Nanobody design against a Brevundimonas Rap1a domain protein

A largely helical surface that mixes methionines, leucines and alanines with charged side chains poses a double problem: a binder must cover the nonpolar groups without stranding the polar ones. Here that surface belongs to a Rap1a immunity protein domain-containing protein from an unclassified Brevundimonas, and the binder is a 116-residue nanobody. All structures and binding effects described are computed, not measured.

Target sequence: MSLIAAFAAGLALSASPSPQTDALSDLKPADRADLQCMTLLTAMVGAEQNETTRLTLTSGITYYLGRLQGRTPDVKWVDRLMAYARTEPTAALEANRTRCAGEMQEMGRVMTAAASGG

Starting nanobody: QVQLQESGGGLVQAGGSLRLSCAASGNTSGIFAMGWYRQAPGKEREFVAGITAVGTSYADSVKGRFTISRDNAKNTVYLQMNSLKPEDTAVYYCAAKVLGEEYDYWGQGTQVTVSS

Computed backbone of the complex, before any changes:
Amino acid sequence: MSLIAAFAAGLALSASPSPQTDALSDLKPADRADLQCMTLLTAMVGAEQNETTRLTLTSGITYYLGRLQGRTPDVKWVDRLMAYARTEPTAALEANRTRCAGEMQEMGRVMTAAASGG
Amino acid sequence: QVQLQESGGGLVQAGGSLRLSCAASGNTSGIFAMGWYRQAPGKEREFVAGITAVGTSYADSVKGRFTISRDNAKNTVYLQMNSLKPEDTAVYYCAAKVLGEEYDYWGQGTQVTVSS
């Protein structure tokens, strides 16, 4: 508890995600990036009460899962996500927020253009 | 703050079943993951089962025998434990992760004792 408190209380660590976390070290860079976003969105939907926002977040989860399964179909990505979410500090998940948000916005623009804009 | 309260532990014969409950209260809106851990005397606490919005995960030692489930309306997770073995004897702890917080929340534990 106190070690995690010290970690959470401020700038106790370097600015980057901790290199002591080997959960993703075996993944290709593109797979790592997509799993990070899928995991963050999973945490966000789990904490979200608004049903429309939950549907949007679920759409993003499915998008990243599709990319991962298409690129690397031999990995059990939901199992991998569950292990990563269990052990990864919340700060490491949060560090991906801006990048993941930008990718989600781009997906939304693509979807809107195809659907003739709702 | 989140408070977690386990219930449903007890004494059961090998081959029997128990259902544990973990009720979350307080500021629960940020909970994104919940799960169960267990600790037998003289052993390290070990992961048993977890649940998030995308699915469930189980330790190999309980897969096929235990099932985690969630009732979102009640902020409660359950652990259905079937085909219990003496090796399942432990204190079972509920844990929750909250987005934006660095600490996991833990319950006080409930004793499960499986007699041969």

Numbering is sequential along each chain, not by an antibody scheme. Each variant is built on and compared with the baseline, the best design so far.

1. Glycine in place of Ser29 and serine in place of Thr52 together greatly weaken predicted binding. Position 29 in CDR1 only grazes the target either way, position 52 in CDR2 still rests against target Met82, and binder Gly100 gains a backbone hydrogen bond to target Thr90. These contacts do not explain the loss, and neither change can be blamed alone.

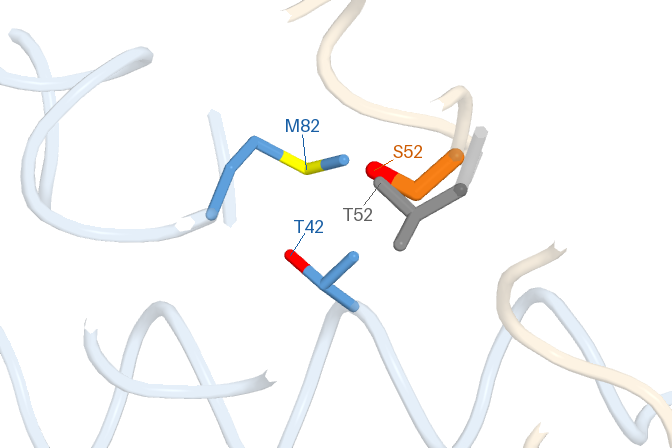
Serine (orange) in place of binder Thr52 (gray), with target Thr42 and Met82 (blue). Each close-up shows one of several predicted models, with close polar atoms joined by dashes; the text follows the consensus of the predictions, so the two can differ.

2. If valine is put in place of Thr56 in CDR2, binding is predicted to stay flat. Both side chains merely brush target Met82, so the hydroxyl seems dispensable. The baseline keeps threonine.

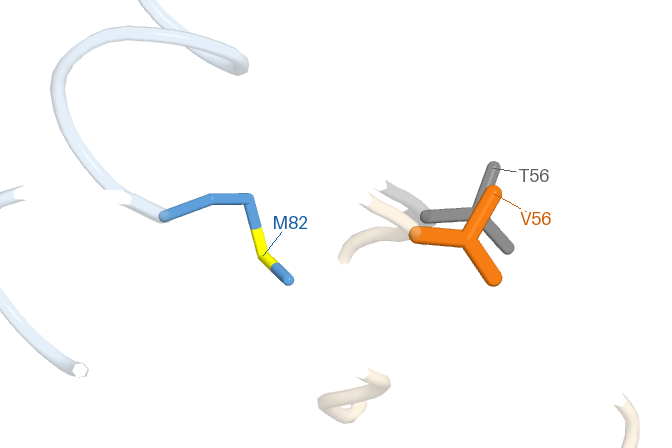
Valine in place of Thr56, with target Met82.

3. Asparagine in place of Lys97 in CDR3 is modeled here, and it appears to impair binding severely. Lysine lies against target Arg86 and hydrogen-bonds to its backbone. Asparagine may be too short to do so, though the variant cannot be reliably placed on the target.

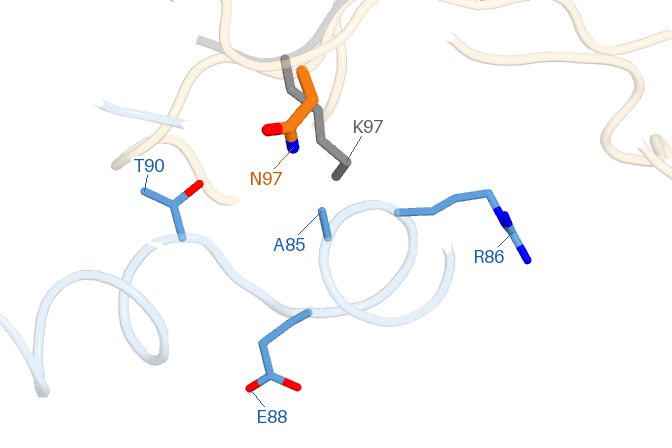
Asparagine in place of Lys97, overlaid on the baseline pose, with target Ala85, Arg86, Glu88 and Thr90.

4. In terms of predicted binding, arginine in place of Gly50 in CDR2 makes the binder far inferior to the baseline. Glycine sits just within reach of target Met82. There may be no room for a long, charged side chain, but the variant's binding geometry is too uncertain to tell.

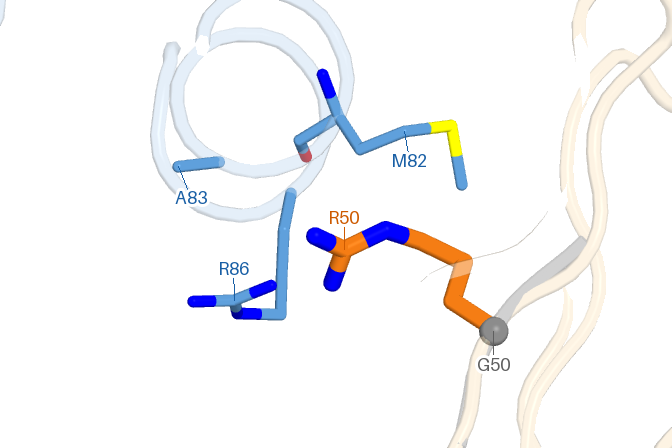
Arginine in place of Gly50, overlaid on the baseline pose, with target Met82, Ala83 and Arg86.

5. Valine in place of Lys97 is expected to weaken the complex greatly. No dependable arrangement of the two proteins emerges. Valine's short, nonpolar side chain cannot supply lysine's hydrogen bond to the target Arg86 backbone; taken with asparagine, this suggests the position needs a donor with reach.

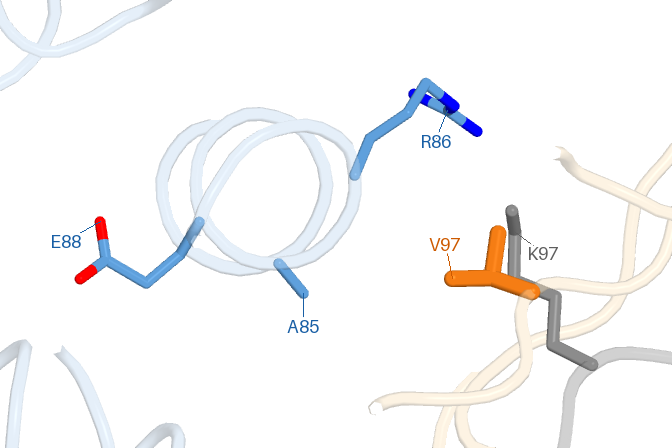
Valine in place of Lys97, with target Ala85, Arg86 and Glu88.

6. Arginine in place of Lys97 strengthens predicted binding. It retains lysine's packing and backbone hydrogen bond at target Arg86 and adds bonds to the backbone of target Ala85 and Glu88. Its broad guanidinium group probably suits the carbonyls exposed where this helix ends. This variant becomes the baseline.

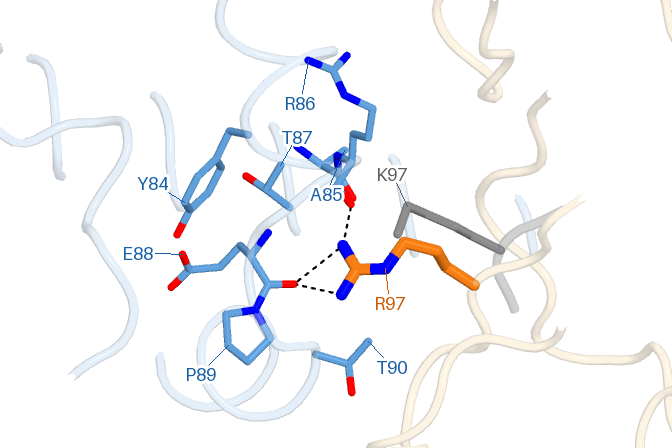
Arginine in place of Lys97, with target residues Tyr84 through Thr90.

7. If tryptophan is put in place of Leu99 in CDR3, binding is predicted to go down. Leucine contacts target Ala43, Met44 and Glu94. Tryptophan gives up Met44 while reaching target Leu40, Thr90 and Leu93, and binder Phe32 loses its own contact with Leu93. In this setting the larger ring may disturb more useful packing than it adds.

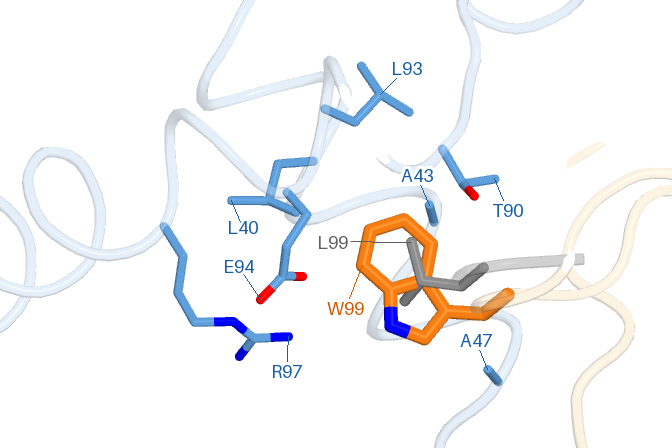
Tryptophan in place of Leu99, with target residues including Leu40, Ala43, Thr90, Leu93 and Glu94.

8. Modeling aspartate in place of Ser29 appears to leave binding unaffected. Serine has no persistent partner in this baseline, and aspartate only skims target Ala47 and Gln49, so its charge probably stays in water. The change is not kept.

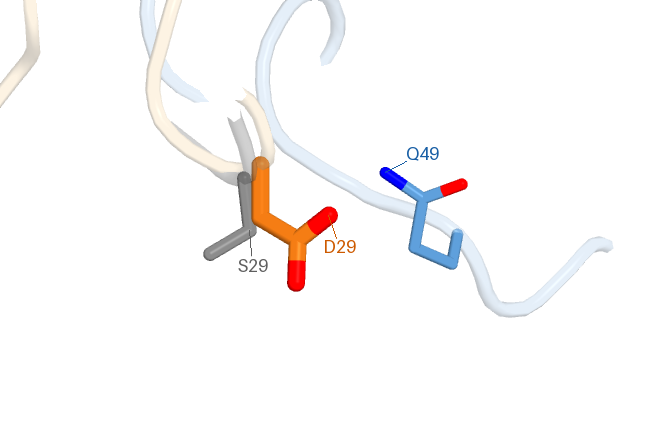
Aspartate in place of Ser29, with target Gln49.

9. Glycine in place of Val98 in CDR3 makes the binder far inferior to the baseline in computed binding. Neither residue does more than graze target Thr90, yet binder Phe32 loses its packing on target Leu93, and binder Glu101 its backbone hydrogen bond to Thr90. Valine plausibly braces a loop shape that flexible glycine cannot hold.

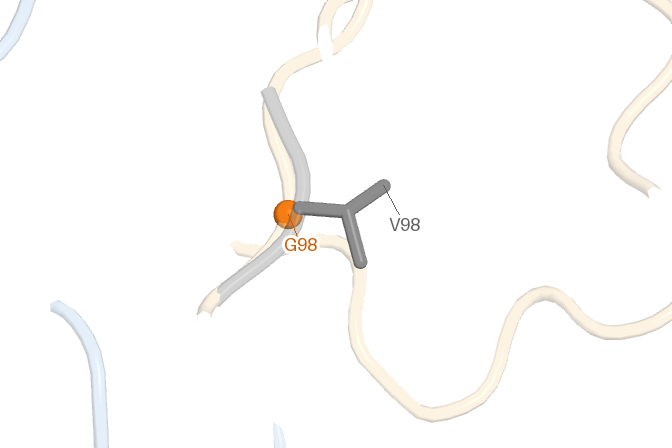
Glycine in place of Val98, with no target residue near enough to show.

10. Glycine in place of Ala53 in CDR2 is expected to weaken the complex. Alanine's light contacts with target Thr42, Val45 and Gly46 fade, as does the packing of binder Phe32 on target Leu93 and binder Tyr37 on target Arg86. The methyl group may help seat the binder by stiffening the loop.

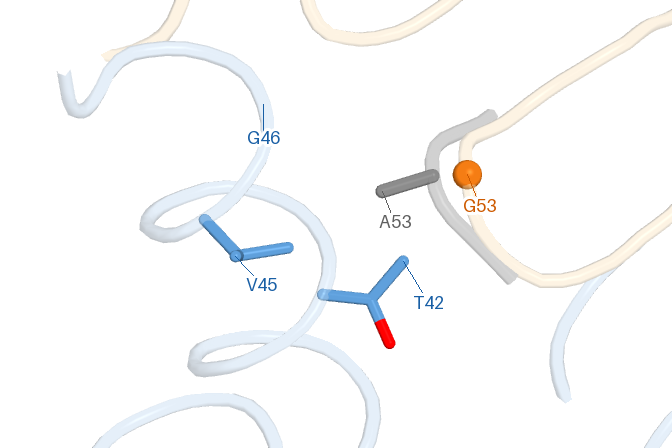
Glycine in place of Ala53, with target Thr42, Val45 and Gly46.

11. Arginine in place of Thr56 leaves predicted binding about as it is. Like threonine, it makes only glancing contact with target Met82, and its charge finds no target partner. Threonine stays.

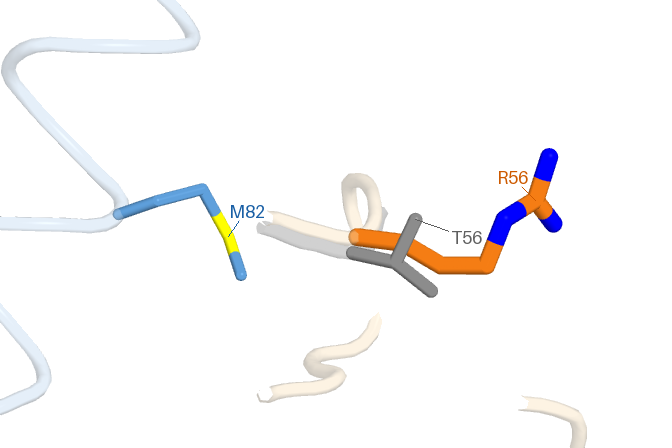
Arginine in place of Thr56, with target Met82.

12. If leucine is put in place of Ala33 in CDR1, binding is predicted to go up. Alanine makes no lasting target contact, whereas leucine settles against target Ala85 and Arg86. It likely fills a gap beside the helix end that binder Arg97 engages. Leu33 joins Arg97 in the baseline.

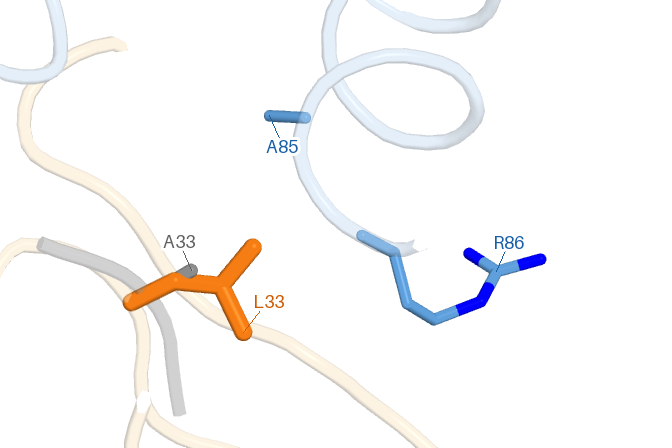
Leucine in place of Ala33, with target Ala85 and Arg86.

13. Tryptophan in place of Leu99 and lysine in place of Gly100 are modeled together, and they appear to enhance binding. Tryptophan keeps leucine's contacts with target Ala43, Met44 and Glu94 and adds Leu40, Ala47, Thr90 and Leu93. Lysine forms a salt bridge with Glu94, which glycine scarcely reaches, although it also approaches the positive charge of the target's own Arg97. Elsewhere, binder Ser29 gains a backbone hydrogen bond to target Gln49, binder Glu101 loses its bond to Thr90, and packing shifts around binder Phe32, Leu33 and Tyr37. Since tryptophan alone fares worse in variant 7, the gain may reflect Lys100, the presence of Leu33, or their interplay with the ring. Both changes enter the baseline.

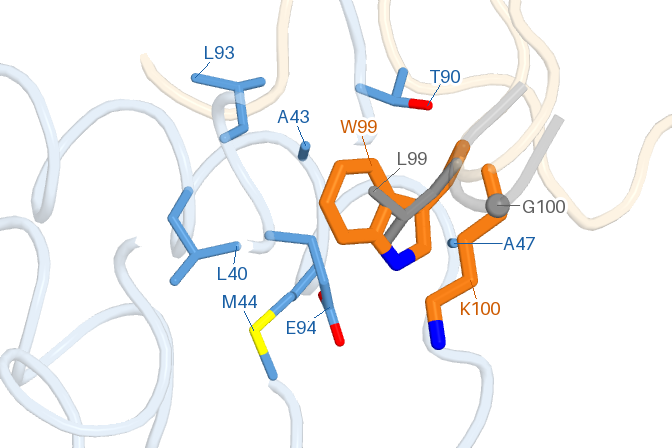
Tryptophan in place of Leu99 and lysine in place of Gly100, with target residues including Leu40, Met44, Leu93 and Glu94.

14. In terms of predicted binding, methionine in place of Phe32 in CDR1 makes the binder inferior to the baseline. Phenylalanine spans target Ala43, Gly46 and Thr90; methionine retains only Ala43, and binder Glu102 stops packing against Thr90. A rigid, flat ring probably covers these small residues better than a flexible chain.

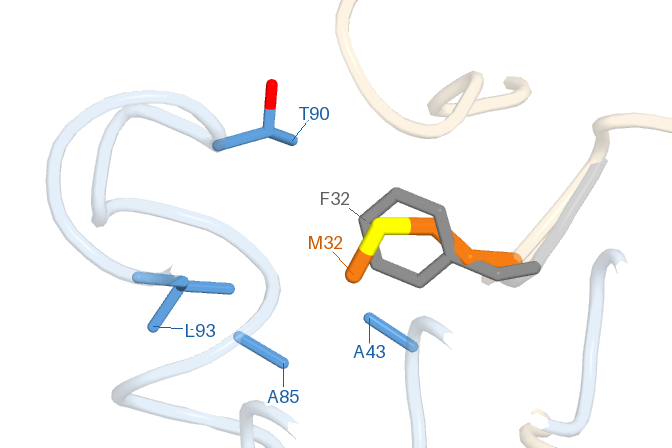
Methionine in place of Phe32, with the baseline overlaid on the new pose beside target Ala43, Ala85, Thr90 and Leu93.

15. Tryptophan in place of Leu33, with alanine in place of binder Arg97, is expected to weaken the complex greatly. Tryptophan meets target Met82, Ala85 and Arg86 just as leucine does, but alanine forfeits all of arginine's hydrogen bonds to the target backbone. Binder Ser29, Phe32 and Glu102 also lose contacts, while Glu101 regains its bond to target Thr90. Losing arginine is the likelier cause, given variants 3 and 5, but the two changes are not tested separately.

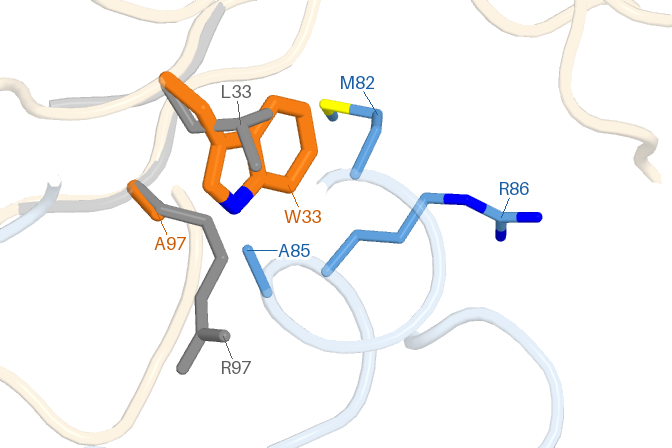
Tryptophan in place of Leu33 and alanine in place of binder Arg97, with the baseline overlaid on the new pose beside target Met82, Ala85 and Arg86.

16. Glutamine in place of Thr56 leaves predicted binding essentially unchanged. Both residues only brush target Val78 and Asp79, which fits a peripheral position that also accepts valine and arginine. The baseline stands.

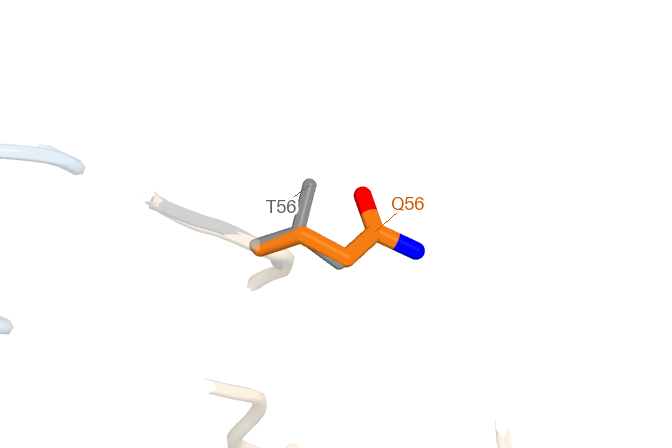
Glutamine in place of Thr56, with the baseline overlaid on the new pose and no target residue near enough to show.

The best design is variant 13, carrying leucine in place of Ala33, arginine in place of Lys97, tryptophan in place of Leu99 and lysine in place of Gly100. It is predicted to bind far better than the starting nanobody, and its interface is modeled with confidence.

Final sequence: QVQLQESGGGLVQAGGSLRLSCAASGNTSGIFLMGWYRQAPGKEREFVAGITAVGTSYADSVKGRFTISRDNAKNTVYLQMNSLKPEDTAVYYCAARVWKEEYDYWGQGTQVTVSS

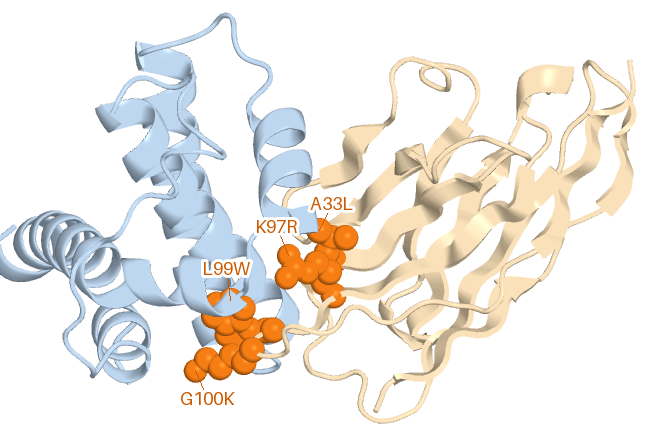
The whole final complex, with the target pale blue, the binder pale orange and the changed side chains as orange spheres.

The predictions favor a long hydrogen-bond donor at binder position 97, with arginine the best of those tried, to engage the backbone of target Ala85, Arg86 and Glu88. Around it they favor nonpolar packing: leucine at 33 against target Met82, Ala85 and Arg86, and an aromatic ring at 32 over target Ala43 and Gly46. Tryptophan at 99, across target Leu40, Met44 and Leu93, is supported only alongside binder Leu33 and Lys100, the latter paired with target Glu94.

Binder Phe47, Thr52 and Val54 supply further modeled packing, while Tyr37, Ser57, Lys63 and Glu102 make polar contacts, though none is changed in isolation. Positions 29 and 56 offer no gain from the single changes tried. The predictions argue against short side chains at 97, arginine at 50, and glycine at 53 or 98, where residues with little direct contact appear to hold the binding loops in shape.